# Mutating a minibinder against dynein regulation protein LC7

The target is the bacterial dynein regulation protein LC7.

Target sequence: MANPQMVMYEEEFTLIQEVVDRLVRDANAKVVFIVDKNGQLIAASGEVAEIDTTSLASLTAGNIAATGGIAKLLRENEFATQFHEGESQNIHIQLVGNRVILVVIFDAKSSLGLVRLRVRKATDELNKIFEDLLNKAREPGNSDSPFGEITDEDIDSLFND

Starting binder sequence: SRLEELKEALRQAREAYKQYIETGSTEKQQELFAYFRENGFQHLLLANAIAEDPAEFLQEVMKYLAQKIKALSQ

Predicted complex (target, then binder):
Amino acid sequence: MANPQMVMYEEEFTLIQEVVDRLVRDANAKVVFIVDKNGQLIAASGEVAEIDTTSLASLTAGNIAATGGIAKLLRENEFATQFHEGESQNIHIQLVGNRVILVVIFDAKSSLGLVRLRVRKATDELNKIFEDLLNKAREPGNSDSPFGEITDEDIDSLFND
Amino acid sequence: SRLEELKEALRQAREAYKQYIETGSTEKQQELFAYFRENGFQHLLLANAIAEDPAEFLQEVMKYLAQKIKALSQ
């Protein structure tokens, strides 16, 4: 029987994907995606085949880092929300719990008001999921890996078996 | 097979870990992320989102993969 640590966040990933899937529908968005602060795409939903979300994820992380620098100069703790208005498309960027970046791309089929409303709910849900992730990662006595810190010798034995 | 996919994932994670420890480069880690997305390991990207640095991320991933391989190998 595998303990929860051995499945390594599969439940939380499913919950995150569900939040993103629901947000794209409820906000009538084109694309919703989540990026970590290092630019790694975590989850995406919507018209993802038509947009290079991997490149957008990297650029979004850079944007957040630069905006954090601006906040520092103004002695602001953070600018957690950004909105970029284009002629045909708009982007709402939401820093969530200083961990991840939630990005919503939408056009005239939606509105900033609706997007802001749905993003607030999604942000609350995401914060809870990441709090649970961190609590699981930090729990004392949940170190049941037979390897502890894994070594080259441990790995070699698995391939030679 | 799934066992072979797990072994390939572990091989790539090991190489990414060695590269980072020896050089500070995360180039192989980026390749590993692509492999994870393409092969049903996307949930492992969450370990990166909460890790303090690449070494912590890669150690946790290697331990997970090793345990799964051992479980499937009886």

All structures and outcomes here are computed predictions, and none has been tested by experiment.

## The binder's second, third and fourth helices

The first candidate made one change to the binder, Phe33→Asn, and the predicted outcome for binding was essentially no change. Both side chains lay against the target's Gln40 from the second helix, suggesting that this contact did not need an aromatic ring. The starting design remained the current lead.

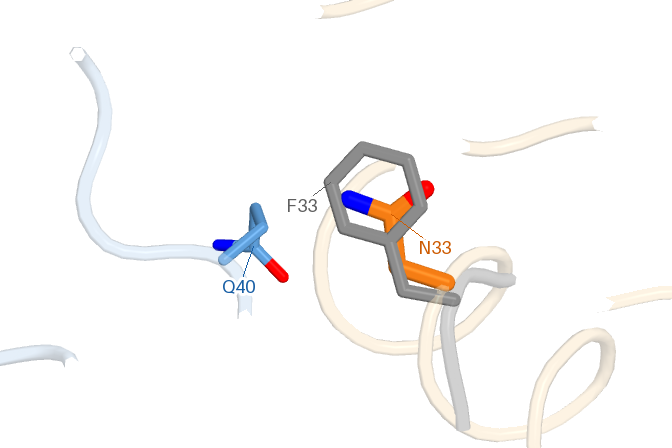
Phe33→Asn beside the target's Gln40, with the old side chain in gray, the new one in orange and target residues in blue. Here and below, any dashes link polar atoms that lie close in one sampled model; a bond that most other predictions lack is treated as absent in the text.

Where Ala66→Ile was made in the fourth helix, predicted affinity slipped. Alanine had touched the target's Phe147, whereas isoleucine reached Ile150 and Leu158. Nearby, the binder's Gln59 and Lys63 lost hydrogen bonds to the target backbone, and its Met62 left the target's Ile150. The added bulk may have displaced this stretch of the target, and the mutation was dropped.

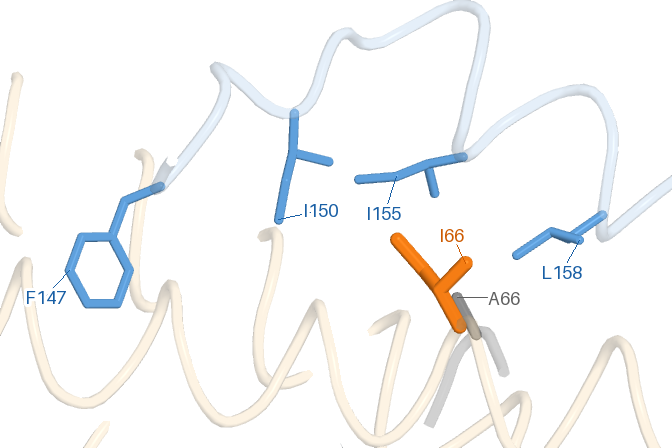
Ala66→Ile with the target's Phe147, Ile150, Ile155 and Leu158.

After Gln42→His and His43→Pro in the third helix, modelled binding was about the same. Both positions still met the target's Phe13, and position 43 also kept the target's Glu10. Proline often disrupts helices, but was probably tolerated because it sat near the start of this one. Neither mutation was kept.

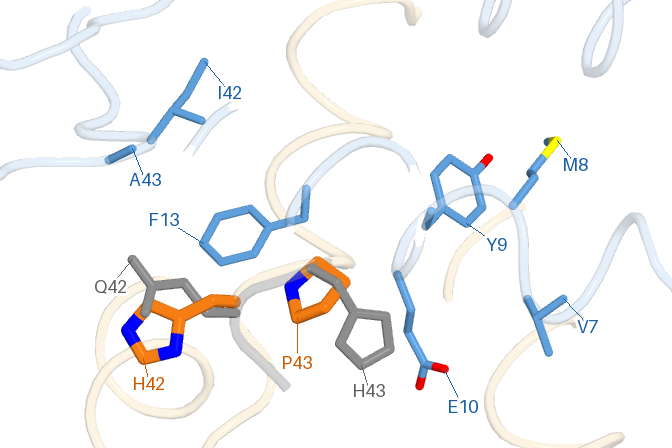
Gln42→His and His43→Pro near the target's Tyr9, Glu10 and Phe13.

When Leu45→Phe, Asn48→Gln, Glu56→Gln and Ala66→Val were applied together, predicted binding went up. In the third helix, Phe45 rested on the target's Gln40, where leucine had only grazed Leu41. The binder's Gln48 kept the hydrogen bond to the target's Asp36 and added one to Asn38. In the fourth helix, Val66 exchanged the target's Phe147 for Ile150 and Leu158 without the losses seen with isoleucine, while position 56 had no stable partner before or after. No single mutation could take the credit, and all four passed into the current lead.

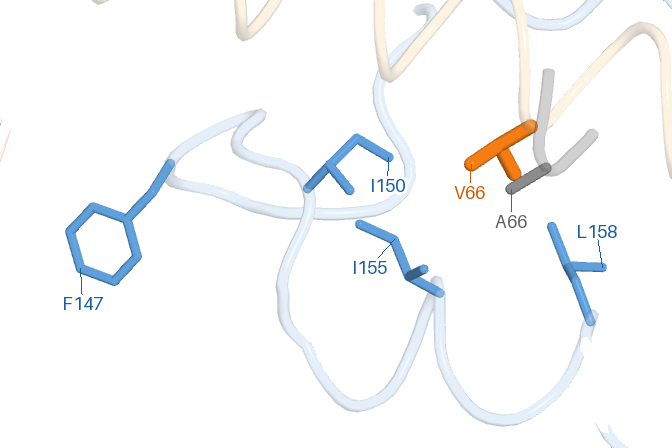
Ala66→Val with the target's Phe147, Ile150, Ile155 and Leu158.

## The third helix and its neighbours

The next candidate introduced Leu44→Ser and Gln48→Arg, and the predicted outcome was a steep decline. The binder's Leu44 had lain against the target's Tyr9, and its Gln48 had bonded to the target's Asp36 and Asn38. The mutant could not be placed reliably on the target, leaving no new contacts to interpret. It was discarded.

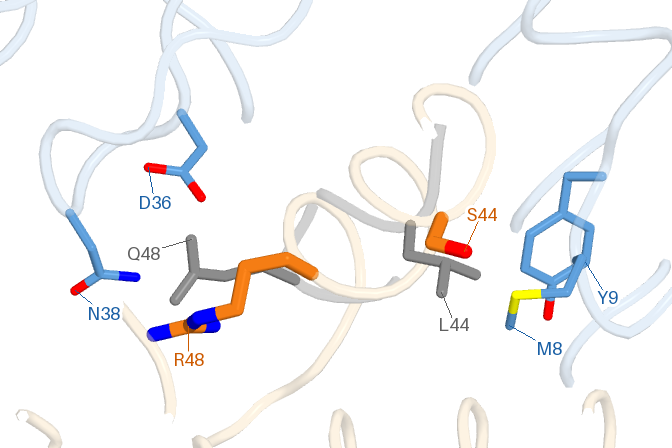
Leu44→Ser and Gln48→Arg with the target's Met8, Tyr9, Asp36 and Asn38.

With Phe41→Leu, His43→Gln, Gln59→Ile and Gln67→Glu, computed affinity fell sharply. Position 43 lost the target's Glu10, and the binder's Leu44 came off the target's Tyr9. Ile59, lacking a polar side chain, gave up the hydrogen bond to the backbone of the target's Ile150. Position 41 had no lasting contact either way, while Glu67 sat more firmly against the target's Asn3 and Met6. The losses apparently outweighed the gains, and the current lead stood.

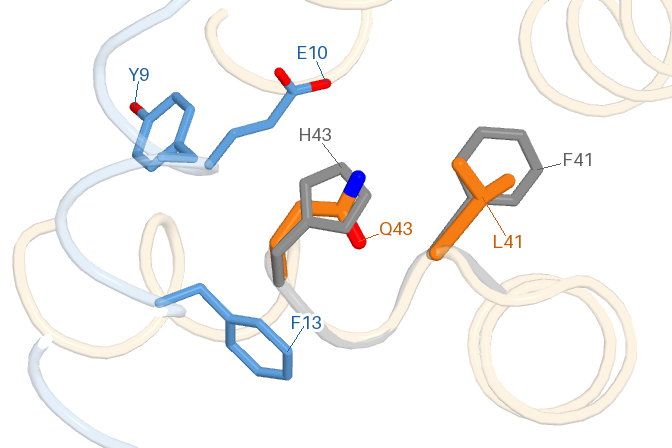
His43→Gln and Phe41→Leu with the target's Tyr9, Glu10 and Phe13.

Binding after His43→Lys, Gln48→Leu, Gln59→Glu and Gln67→Glu was predicted to be greatly reduced. No trustworthy arrangement of the complex emerged. The side chains of Leu48 and Glu59 could not donate hydrogen bonds as the glutamines could, which may have contributed. The set was rejected.

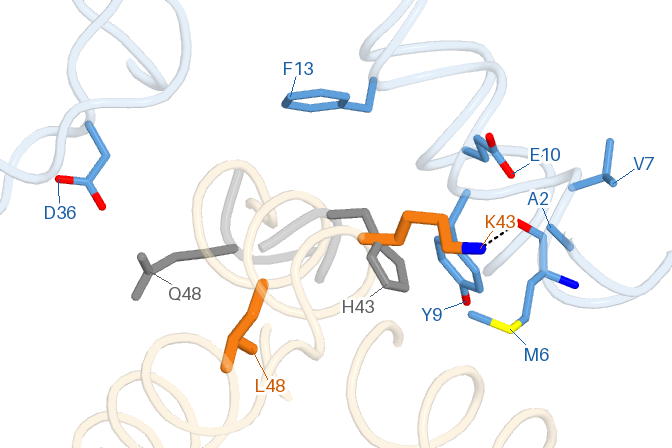
His43→Lys and Gln48→Leu with the target's Tyr9, Glu10, Phe13 and Asp36.

When the binder received Leu46→Tyr and Val66→Phe, modelled binding went far down. Leu46 had nestled among the target's Tyr9, Glu12, Phe13, Ile16, Ile42 and Phe130, and Val66 against the target's Ile150 and Leu158. Either aromatic ring may have been too large for its site, although the mutant's placement was too uncertain to tell. Neither was retained.

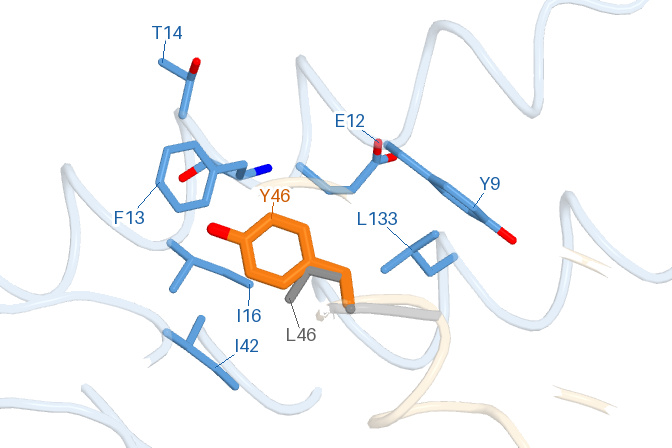
Leu46→Tyr among the target's Tyr9, Glu12, Phe13, Ile16, Ile42 and Leu133.

A single change, Gln48→Asn, restored the starting residue, and the predicted outcome was an improvement. Asparagine kept the hydrogen bonds to the target's Asp36 and Asn38, but leaned on Asp36 instead of Asn38. The shorter amide may have made the same bonds with less flexibility to lose. This candidate became the current lead, showing that a successful group of mutations can contain one worth undoing.

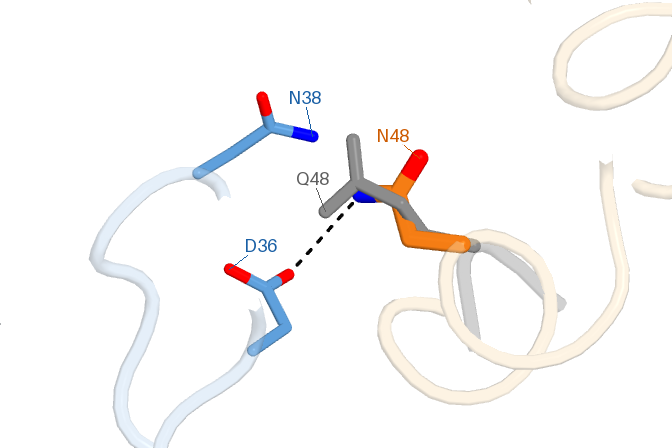
Gln48→Asn with the target's Asp36 and Asn38.

## Around the target's Gln40

Where Arg37→Phe was made in the second helix, predicted affinity dropped steeply. Arginine had hydrogen-bonded to the target's Gln40, which a phenyl ring cannot do, and phenylalanine found no stable partner. The binder's Glu60 and Lys68 also lost hydrogen bonds, to the target's Tyr9 and Met6 backbone respectively. Arg37 stayed.

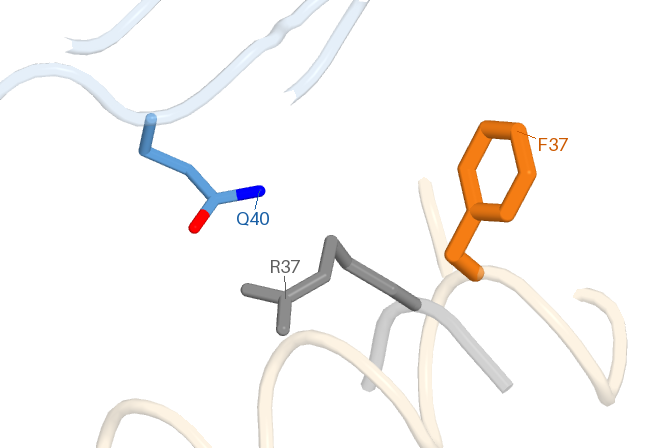
Arg37→Phe with the target's Gln40.

After the reversion Phe45→Leu, computed binding was much weaker. The ring had rested on the target's Gln40, but leucine only brushed Gln40, Leu41 and Ile42. The binder's His43 and Leu44 also lost the target's Tyr9. By isolating one of the earlier four mutations, this candidate suggested that the broad ring helped seat the third helix. Phe45 was kept.

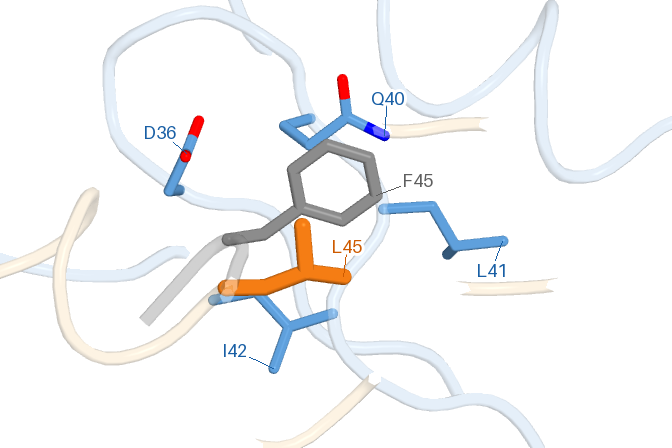
Phe45→Leu with the target's Asp36, Gln40, Leu41 and Ile42.

When Phe33→Lys and Ala71→Glu were applied, predicted binding went down heavily. Lys33 scarcely reached the target's Gln40, and Glu71, in the fourth helix, lost alanine's faint contact with the target's Met6. Hydrogen bonds from the binder's Asn48 and Lys68 to the target's Asn38 and Met6 backbone also vanished. Either mutation could have been responsible, and the pair was set aside.

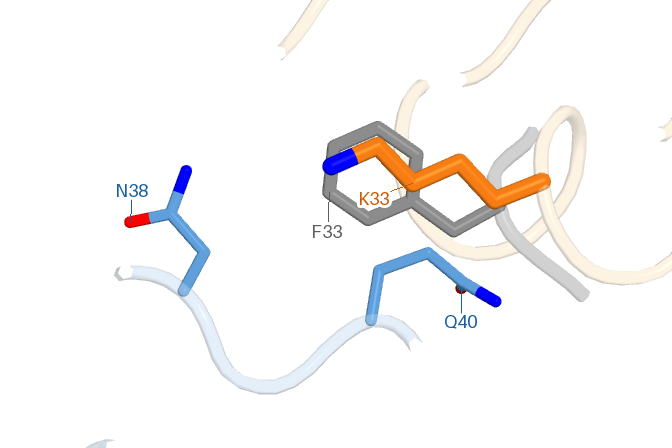
Phe33→Lys with the target's Asn38 and Gln40.

## Along the target's helix from Phe130 to Arg138

The next change was Ala49→Met in the third helix, and the modelled outcome was a large decline. Alanine had touched the target's Phe130 while its backbone hydrogen-bonded to the target's Arg99. Methionine contacted the target's Arg99, Val100 and Phe130, but that backbone bond disappeared, as did the bond from the binder's Asn48 to the target's Asn38. The longer side chain probably crowded a close fit, and Ala49 remained.

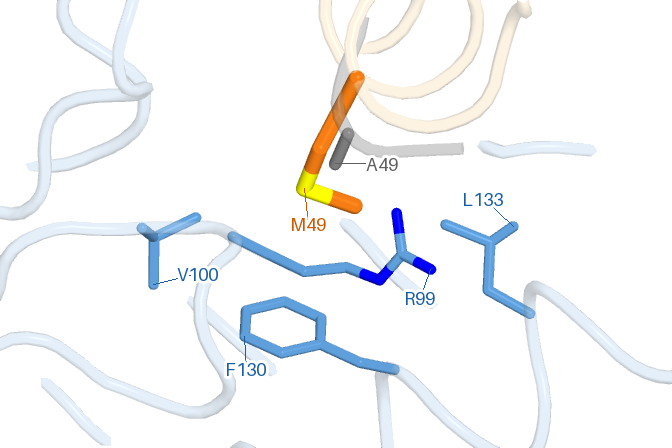
Ala49→Met with the target's Arg99, Val100, Phe130 and Leu133.

With Gln56→Glu and Ala71→Glu, predicted affinity fell a long way. Glu56 gained a salt bridge to the target's Arg138, where glutamine had no steady partner. However, Glu71 again lost the light touch on the target's Met6, and the binder's Lys68 again lost its bond to that residue's backbone. The repetition made Ala71→Glu a suspect, though it was not tested alone. The current lead was unchanged.

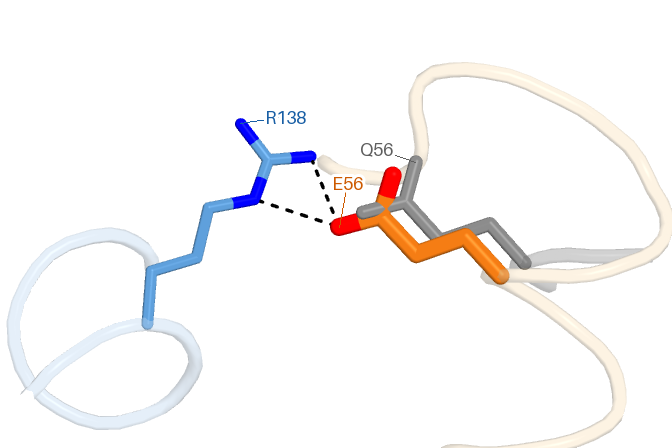
Gln56→Glu with the target's Arg138.

Binding after Phe33→Lys and Glu60→Phe was predicted to improve. In the fourth helix, position 60 traded a hydrogen bond to the target's Tyr9 for nonpolar contact with Leu134 and Ala137. The binder's Ile50 gained the target's Phe130, and its Lys63 bonded to the backbone of the target's Glu139. Lys33 left the target's Gln40 and only skimmed Asn38, so the new ring seemed the likelier cause, although no candidate isolated it. Both mutations entered the current lead.

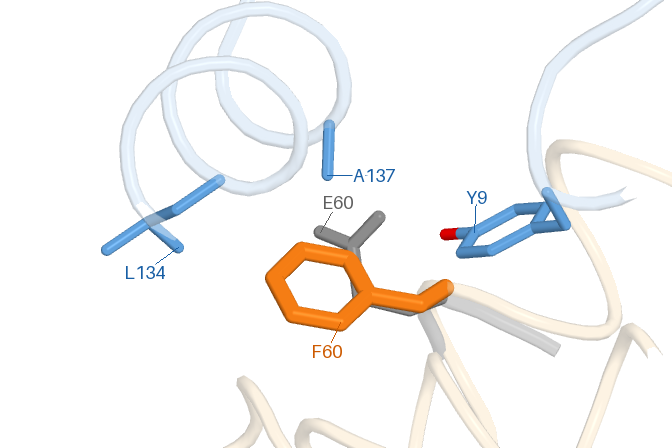
Glu60→Phe with the target's Tyr9, Leu134 and Ala137.

## Around the target's Tyr9 and Phe13

Another candidate combined Arg37→Thr and Leu46→Phe, and the predicted outcome was a severe decline. Threonine lost the hydrogen bond to the target's Gln40. Phe46 touched the target's Ile42 and Leu133 but abandoned Tyr9, Glu12, Phe13, Ile16 and Phe130, and the binder shifted position. As with tyrosine earlier, a ring may not have fitted leucine's pocket, though both came with a second mutation. The pair was dropped.

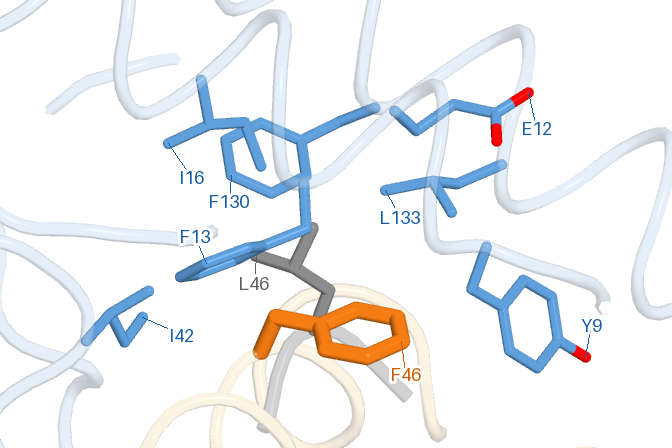
Leu46→Phe with the target's Tyr9, Phe13, Ile16, Ile42, Phe130 and Leu133.

Where Tyr64→Ile was made in the fourth helix, computed affinity plunged. Isoleucine still touched the target's Tyr9 and added Met8, but the binder's Leu44, Leu46 and Ala47 all lost that tyrosine. Tyr64 may have held the target's ring where the third helix could reach it, and it was retained.

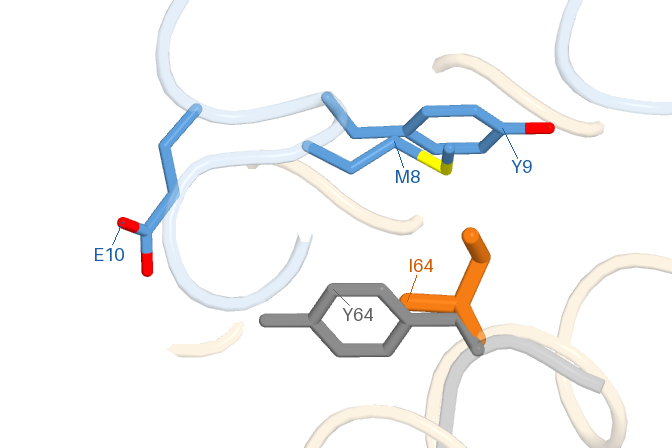
Tyr64→Ile with the target's Met8, Tyr9 and Glu10.

After Arg14→Gly, His43→Val, Gln59→Tyr and Tyr64→Leu, predicted binding was far weaker. The complex had no dependable geometry, so contacts could not explain the result. Glycine did remove the first-helix side chain that had formed salt bridges with the target's Asp152 and Asp156, and it tends to destabilize helices. None of these mutations was kept.

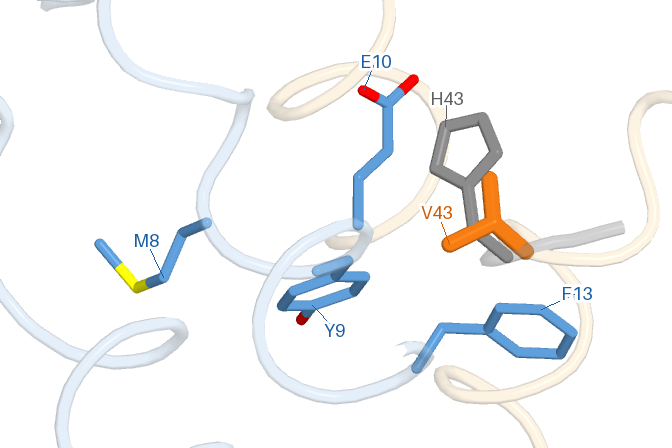
His43→Val with the target's Met8, Tyr9, Glu10 and Phe13.

When Arg14→Ile, Arg37→Thr, His43→Met and Lys63→Tyr were applied, modelled binding went down sharply. Ile14 kept the target's Ile155 but lost the salt bridges, Thr37 hardly reached the target's Gln40, and Met43 held only the target's Phe13. Tyr63 gave up hydrogen bonds to the target backbone at Ala137 and Glu139 and met Tyr9 instead. The binder shifted, plausibly because it had lost these polar anchors, and the candidate was rejected.

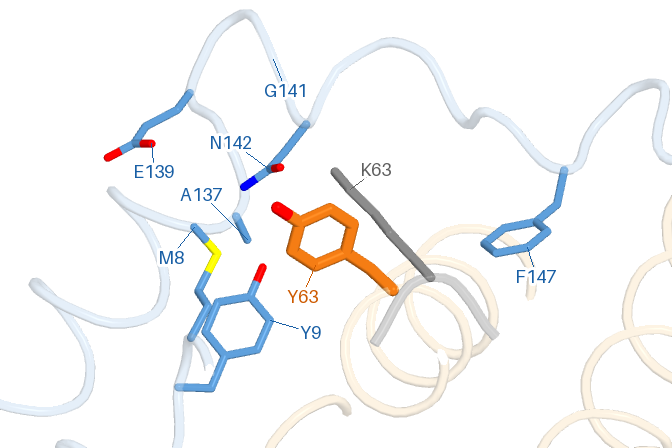
Lys63→Tyr with the target's Tyr9, Ala137, Glu139 and Phe147.

## The whole interface

The best design carried Phe33→Lys, Leu45→Phe, Glu56→Gln, Glu60→Phe and Ala66→Val. It was predicted to bind far better than the start, and its interface was modelled with confidence.

Final binder sequence: SRLEELKEALRQAREAYKQYIETGSTEKQQELKAYFRENGFQHLFLANAIAEDPAQFLQFVMKYLVQKIKALSQ

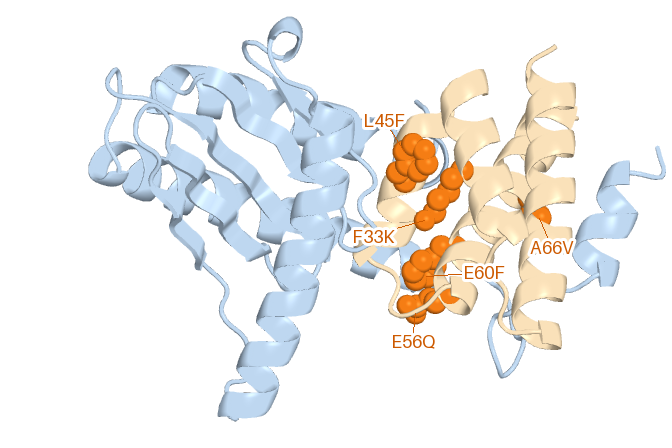
The final complex, with the target in pale blue, the binder in pale orange and side chains that differ from the start as orange spheres.

The predictions favor a closely fitted third helix. That means leucine at binder position 46, in the largely hydrophobic pocket around the target's Phe13, Ile16 and Phe130, an aromatic ring at 45 against the target's Gln40, a short amide at 48 for the target's Asp36 and Asn38, and a small residue at 49. In the fourth helix they favor tyrosine at 64 beside the target's Tyr9. Phenylalanine at 60 and valine at 66 also appear to suit their nonpolar patches, though each arrived alongside other mutations.

Around this core, the predictions favor polar anchors, most clearly the binder's Arg37 bonding to the target's Gln40. Combined mutations also point to keeping the binder's Arg14 opposite the target's Asp152 and Asp156, and its Gln59 and Lys63 along the target backbone. The predictions weigh against extra bulk at binder position 49, isoleucine at 64 or 66 and, less certainly, aromatic rings at 46 or glutamate at 71. A new contact often came at the cost of established ones, so each mutation is best judged across the whole interface.